Biochemist: The target is a DUF924 domain-containing protein from Gammaproteobacteria.

Target sequence: MQYKDVLDFWFNELEVKDWFAKNLDLDEQIRQRFGKLHQSAVQCELYSWREMPEGRLAEIIVLDQFSRNLYRDSAKAFAADALALALAQQAVQLGEDNKLTSEQKSFLYMPICIASPC

Starting minibinder: GLSGLSLDEFMKEFMKNFPELVSLLLSGDPSGLEKAKKKLEKLFNLINTYEKNAKKEDEDDEEDEEDDNEFIKYMKAKLRKIQRMLQ

Co-folded model of the target and the binder:
Amino acid sequence: MQYKDVLDFWFNELEVKDWFAKNLDLDEQIRQRFGKLHQSAVQCELYSWREMPEGRLAEIIVLDQFSRNLYRDSAKAFAADALALALAQQAVQLGEDNKLTSEQKSFLYMPICIASPC
Amino acid sequence: GLSGLSLDEFMKEFMKNFPELVSLLLSGDPSGLEKAKKKLEKLFNLINTYEKNAKKEDEDDEEDEEDDNEFIKYMKAKLRKIQRMLQ
């Protein structure tokens, strides 16, 4: 599984409504296709993806967004929030966010705590 | 012509303006404060306009309504924290 597979799924296969609408068929598709990848992301095994700005973004999407689809209505949906936040902060510190489009930046920034300069 | 903010149009404008607001806040530059306040106001206006249109169209988007409302609630909470910080 390459980080480009995550980006193609999220930005090209999905429509805007799919990003935030409750859709149990989509949740099952994510579980079947990306469930093992999500386990690897939570265990920090995708560190090689951080060599590219888009790879950093894809890892954050798996941790921040796919967690919501995999653990809907559960506190587990937020268990990776701290890791996703740290990865987003590092990407910003390194200026890697500036290499992304506005749409991509929106998802990179989602984990960032806006009330604090973390 | 004052109505008709679709989900696609709303999300496109939101995804354009939200990262600009966050970038201004992360810069720490005091000269960007008024720009940040204007971006924040624009984002609230986008949400308010979309919510008014969604109320008129509740019956058409019933299966999507719950998750749209959850995202909007989440983002409103974030924007209100920013608003308090900038006061």
């Amino acid at each position: 599984m390459q980080y480009k597979d995550v980006l193609d799924f999220w930005f090209n296969e999905l429509e805007v409504k799919d990003w935030f609408a409750k859709n149990l068929d989509l949740d099952e598709q994510i579980r079947q296709r990306f469930g093992k990848l999500h386990q690897s992301a939570v265990q920090c095994e995708l560190y090689s993806w951080r060599e590219m700005p888009e790879g950093r973004l894809a890892e954050i999407i798996v941790l921040d967004q796919f967690s919501r689809n995999l653990y809907r209505d559960s506190a587990k949906a937020f268990a990776a929030d701290a890791l996703a936040l740290a990865l987003a902060q590092q990407a910003v510190q390194l200026g890697e966010d500036n290499k992304l489009t506005s749409e991509q930046k929106s998802f990179l920034y989602m984990p960032i705590c806006i009330a604090s300069p973390c | 012509g004052l109505s008709g903010l679709s989900l696609d149009e709303f999300m496109k404008e939101f995804m354009k303006n939200f990262p600009e607001l966050v970038s201004l806040l992360l810069s720490g530059d005091p000269s960007g404060l008024e720009k940040a306040k204007k971006k924040l106001e624009k984002l609230f206006n986008l949400i308010n306009t979309y919510e008014k249109n969604a109320k008129k169209e509740d019956e058409d988007d019933e299966e999507d309504e719950e998750d749209d409302n959850e995202f909007i609630k989440y983002m409103k909470a974030k924007l209100r924290k920013i608003q308090r910080m900038l006061q």

Structural biologist: Every structure and binding effect discussed here is predicted, not measured.

Biochemist: What happens with binder edits D64V and M75W?

Structural biologist: Binder D64 has no stable contact, while M75 rests against target M110. Predicted affinity falls. Neither new residue holds a contact, so tryptophan may fit poorly, though the edits aren't separated. The starting design remains the baseline.

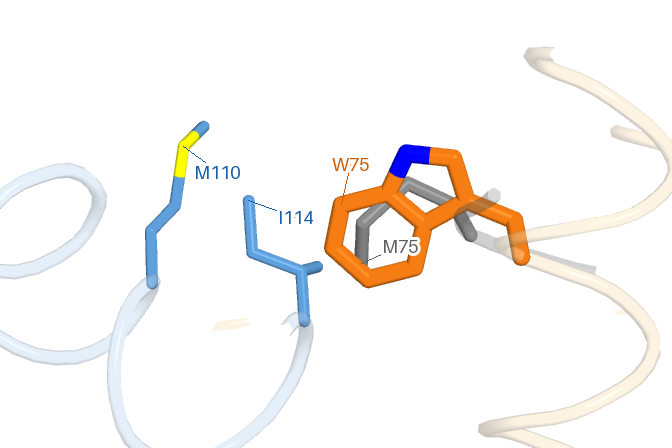
M75W near target M110 and I114, with the old side chain gray, the new orange and target residues blue. The close-ups each come from a single predicted structure, whose polar contacts are dashed; the text counts only contacts that most of the models share.

Biochemist: And D8V with A77P?

Structural biologist: Binder D8 grazes target V16; A77 has no lasting contact. The modelled interface improves, and both edits enter the baseline. The binder shifts, bringing V8 and K12 against target V16 and Y74 against target R68. Valine plausibly suits its nonpolar neighbour, but proline could contribute indirectly.

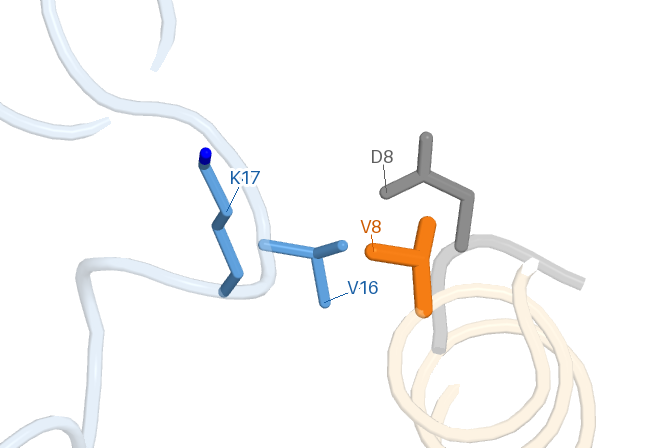
D8V beside target V16 and K17.

Biochemist: What about K81F?

Structural biologist: K81, in the binder's third helix, touches target C113. Predicted affinity rises, so the edit stays. Phenylalanine covers target C113, I114 and A115, a largely nonpolar patch that probably prefers a ring to a charge.

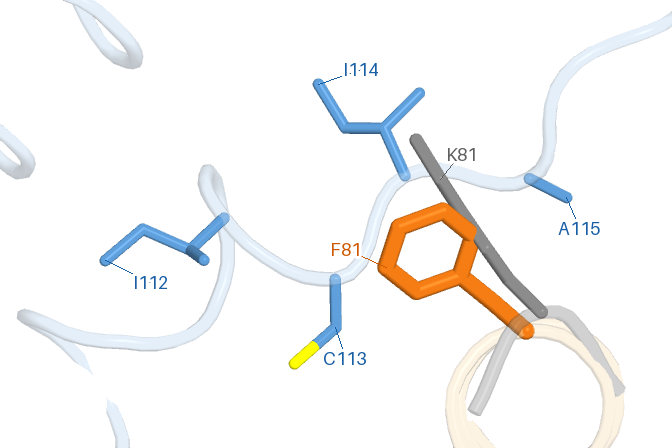
K81F with target C113, I114 and A115.

Biochemist: How do E70D and F71L fare?

Structural biologist: Binder E70 brushes target F20 and K22, and F71 lies against F20. This variant is predicted to bind more weakly and is dropped. Both new residues touch target F20, and D70 gains a backbone hydrogen bond there and a salt bridge to target R72. Losses elsewhere, including binder Y74's hydrogen bond to target Q65, may outweigh that.

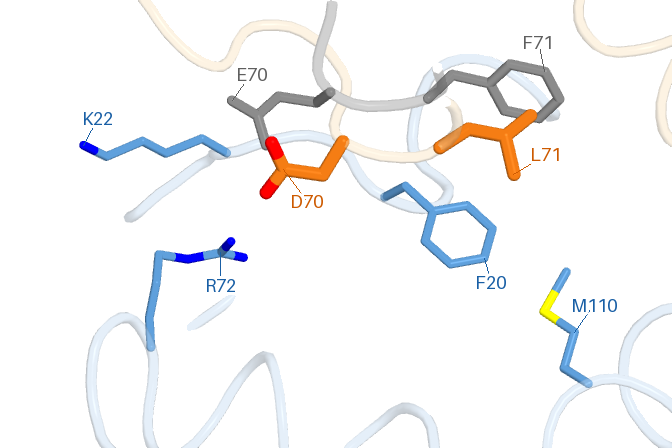
E70D and F71L near target F20, K22 and R72.

Biochemist: And F71K with I82E?

Structural biologist: Binder F71 and I82 meet target F20 and C113, respectively. Predicted affinity falls sharply, leaving the baseline unchanged. No reliable binding arrangement emerges, perhaps because both edits put charges at nonpolar contacts.

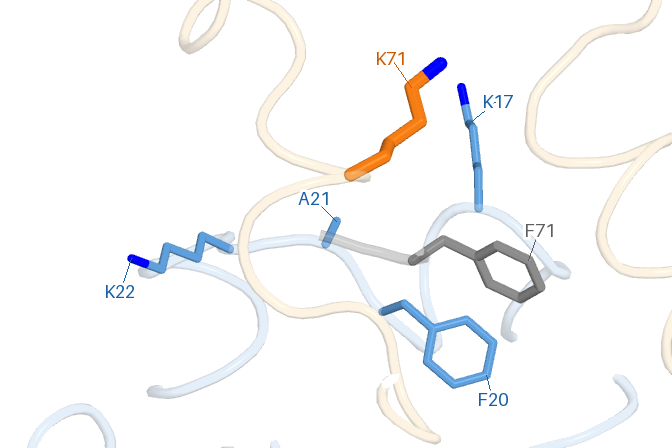
F71K, overlaid on the earlier pose, near target F20 and A21.

Biochemist: What does L26M do?

Structural biologist: L26, in the binder's first helix, contacts target V92, Y109 and I112. The modelled interface deteriorates, so leucine stays. Methionine keeps V92 and I112 but loses Y109, suggesting that a branched side chain fits this patch better.

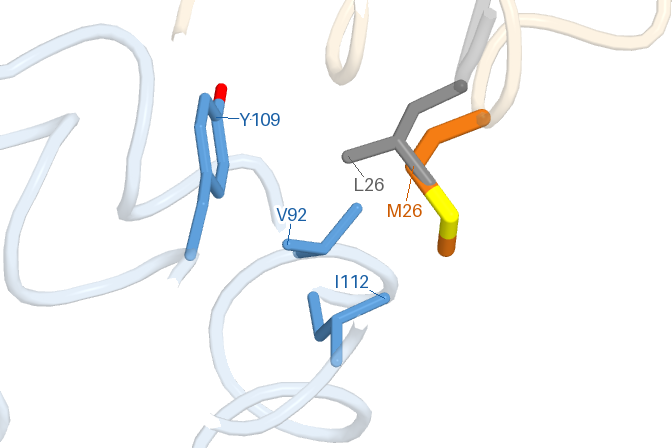
L26M among target V92, Y109 and I112.

Biochemist: How about the step with S23E and F81W?

Structural biologist: Binder S23 skims target Y109, while F81 covers target C113 through A115. Predicted affinity is essentially unchanged, and neither edit is kept. E23 contacts target Y109 and forms a salt bridge with K105; W81 covers target I112 through I114. A larger ring seems tolerable, although opposing effects could cancel.

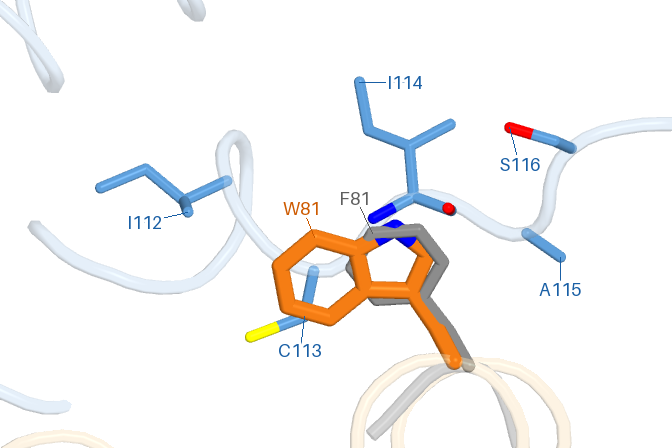
F81W alongside target I112 through S116.

Biochemist: And F71R alone?

Structural biologist: Binder F71 sits against target F20. The variant is predicted to bind much more weakly and is discarded. Arginine touches F20 and hydrogen-bonds to target W19, Q65 and N69, but the binder shifts and its Y74 loses target F20 and Q65. The new bonds apparently displace more useful interactions.

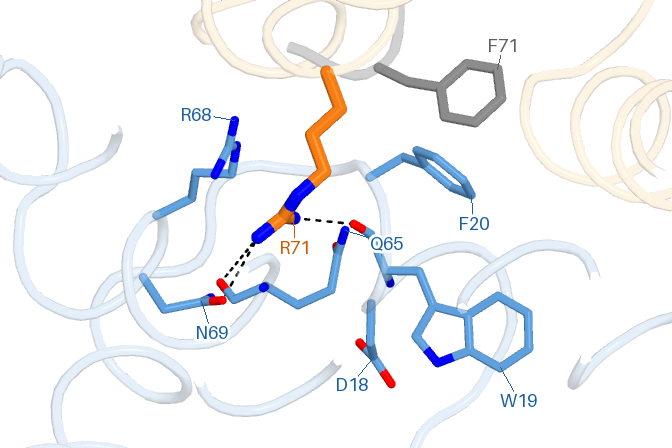
F71R near target W19, F20, Q65 and N69, with the old binder overlaid on the new pose.

Biochemist: What follows from Y74M?

Structural biologist: Binder Y74 contacts target F20, R68 and M110 and hydrogen-bonds to Q65. Predicted affinity falls steeply, so tyrosine remains. Methionine retains only M110, probably because it offers neither the broad ring nor the hydroxyl.

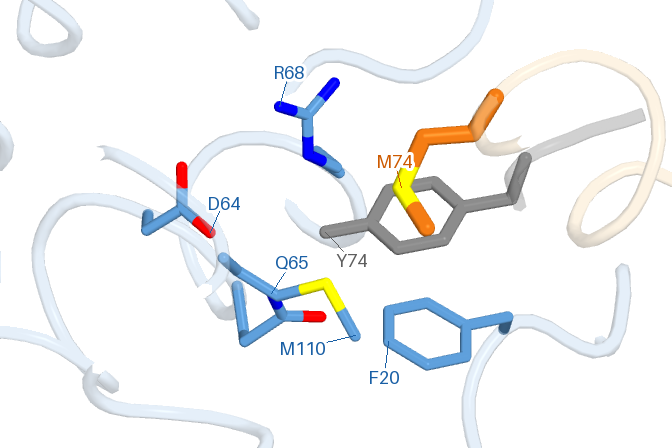
Y74M amid target F20, Q65, R68 and M110.

Biochemist: And K12L with E70N?

Structural biologist: Binder K12 leans on target V16; E70 lightly touches target F20 and K22. The modelled interface deteriorates badly, and the baseline stands. L12 keeps target V16 and N70 grazes target F20, but the binder's third helix loses contacts with target Q65 and M110. The local changes don't explain why.

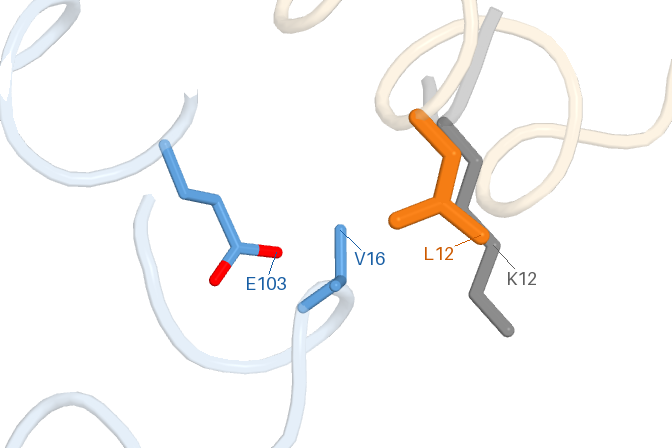
K12L near target V16 and E103.

Biochemist: What about K12R with Y74F?

Structural biologist: Binder K12 touches target V16, and Y74 engages target F20, Q65, R68 and M110. Predicted affinity falls greatly, so neither edit is retained. R12 adds a salt bridge to target E103, while F74 loses target Q65 and R68. The missing hydroxyl is a plausible cause, though this step doesn't isolate it.

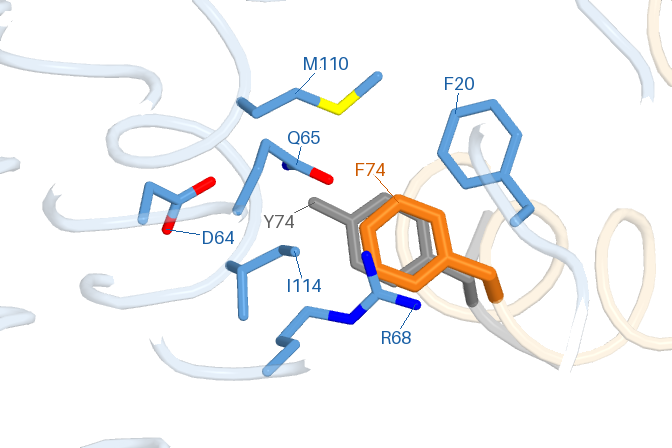
Y74F with target F20, Q65, R68 and M110.

Biochemist: How do E70R and F81L turn out?

Structural biologist: Binder E70 skims target F20 and K22; F81 spans target C113 through A115. The variant is predicted to bind far more weakly and is set aside. In a shifted pose, R70 approaches the likewise positive target R72, and L81 merely brushes target A115. Repulsion and lost packing could both contribute.

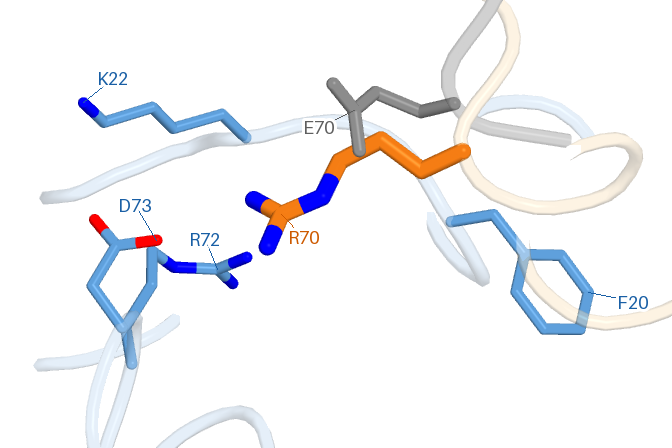
E70R near target F20, K22 and R72.

Biochemist: And S23D with L26E?

Structural biologist: Binder S23 grazes target Y109, and L26 nestles against target V92, Y109 and I112. Predicted affinity falls heavily; the baseline holds. The binder can't be placed reliably, possibly because burying glutamate in that hydrophobic patch is costly.

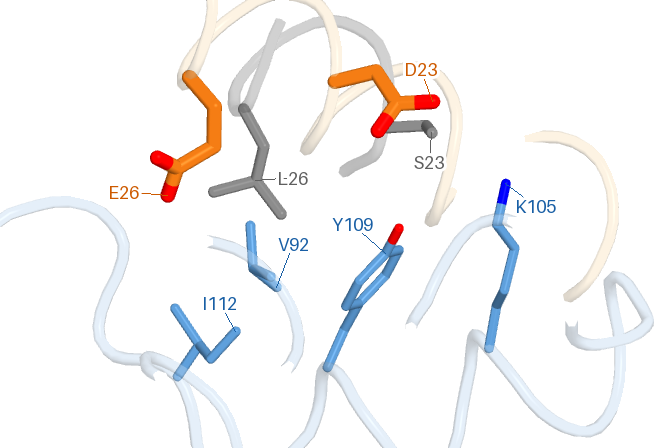
L26E and S23D near target V92, K105, Y109 and I112.

Biochemist: Where do E70Q and Y74P lead?

Structural biologist: Binder E70 brushes target F20 and K22, while Y74 meets target F20, Q65, R68 and M110. The variant is predicted to bind much more weakly and isn't kept. The binder moves, and Q70 settles against target F20, but P74 holds no contact. Proline lacks tyrosine's aromatic ring and hydroxyl and may also distort the helix.

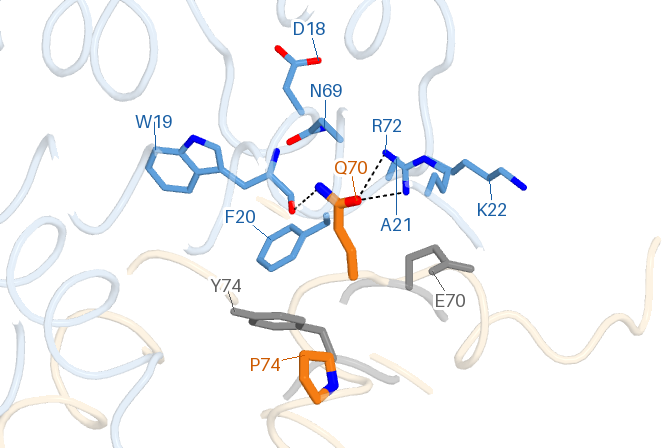
Y74P and E70Q near target W19, F20, K22 and R72.

Biochemist: What comes of G32A and K78F?

Structural biologist: G32, in a binder loop, has no stable contact. Binder K78 lies along target M110 and C113, hydrogen-bonding to M110's backbone. The modelled interface deteriorates severely, so both edits go. There's no dependable pose to inspect. Phenylalanine's side chain can't donate that bond, but replacing glycine might also strain the loop.

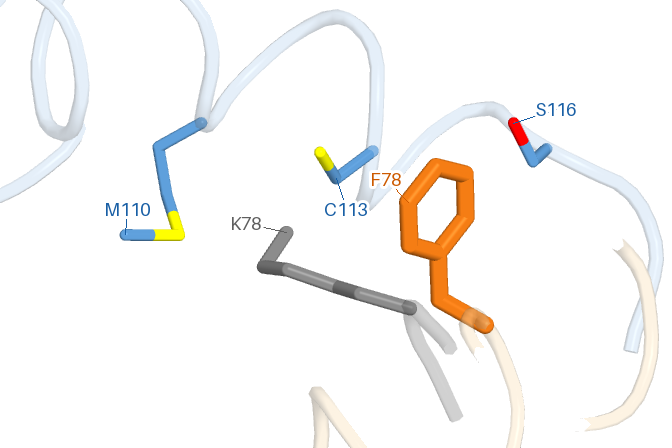
K78F near target M110, C113 and S116.

Biochemist: And M11E with F81H?

Structural biologist: Binder M11 rests on target V16, K17 and F20, and F81 on target C113 through A115. Predicted affinity falls a long way, and the baseline stays. E11 keeps only target V16, while H81 just skims target C113 through S116. Both sites probably favor less polar side chains.

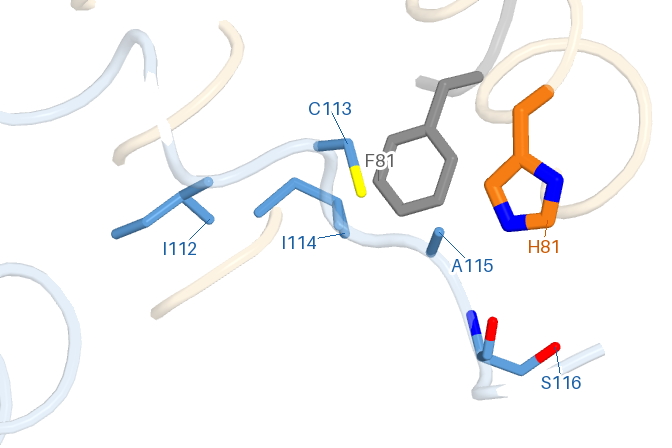
F81H alongside target I112 through S116.

Biochemist: What happens with L24Y and F71A?

Structural biologist: Binder L24 has no lasting contact, and F71 lies against target F20. This design is predicted to bind more tightly and becomes the baseline. Y24 holds no contact either, but A71 still touches target F20 and adds a hydrogen bond between their backbones. Binder F14 also reaches F20, and M15 gains target W19 and E103. Alanine may allow a closer approach than bulkier residues do, though an indirect effect of Y24 can't be excluded.

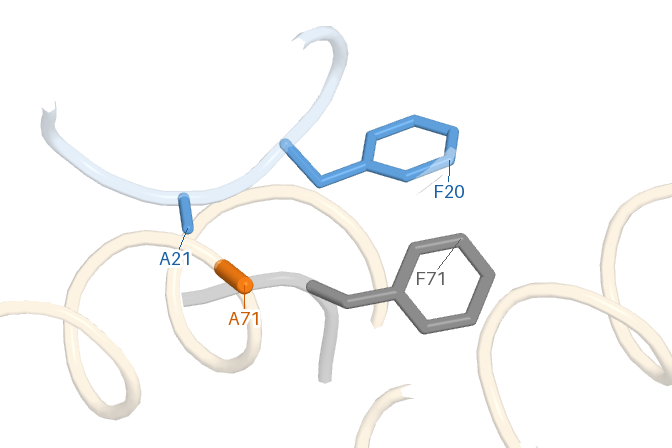
F71A beside target F20 and A21.

Biochemist: And S3D with L25W?

Structural biologist: Neither S3, in a binder loop, nor L25, in its first helix, contacts the target consistently. Predicted affinity falls sharply, so both edits are dropped. No trustworthy arrangement emerges, and the contacts offer no explanation; tryptophan might disturb the binder's own fold.

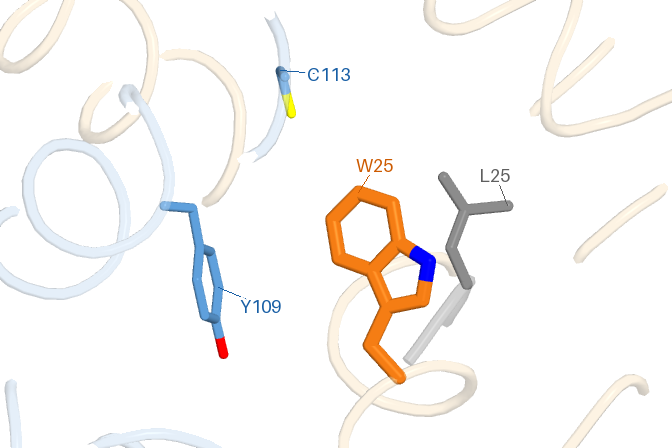
L25W, overlaid on the earlier pose, near target Y109 and C113.

Biochemist: Which design comes out best overall?

Structural biologist: The one carrying D8V, L24Y, F71A, A77P and K81F. It is predicted to bind far more tightly than the starting design, with a confidently modelled interface.

Final minibinder: GLSGLSLVEFMKEFMKNFPELVSYLLSGDPSGLEKAKKKLEKLFNLINTYEKNAKKEDEDDEEDEEDDNEAIKYMKPKLRFIQRMLQ

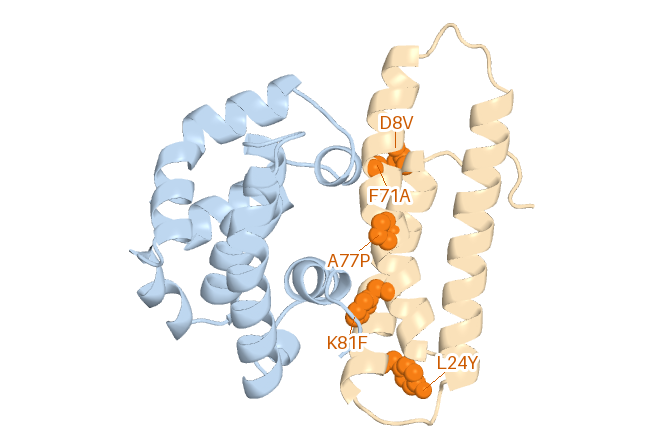
The final complex, with the target pale blue, the binder pale orange and side chains that differ from the start as orange spheres.

Biochemist: So what does this target want from a binder?

Structural biologist: The predictions favor a largely nonpolar face on two helices, with a few well-placed polar groups. On the binder's first helix, M11, F14 and M15 gather around target F20, while F18, P19, V22 and L26 line target Y109, with leucine preferred to methionine at 26.

On the third helix, they favor tyrosine at 74 for its ring and its hydrogen bond to target Q65, and a nonpolar aromatic at 81 beside target C113. Paired edits lend less certain support to a small residue at 71 against target F20, lysine at 78 bonding to target M110's backbone, and glutamate at 70, which ends up forming a salt bridge with target R72.

They disfavor charges at the binder's nonpolar contacts, positive residues at 70 or 71, and losing tyrosine at 74. A new hydrogen bond or salt bridge seems a poor trade when it costs the existing contacts of binder Y74 and K78.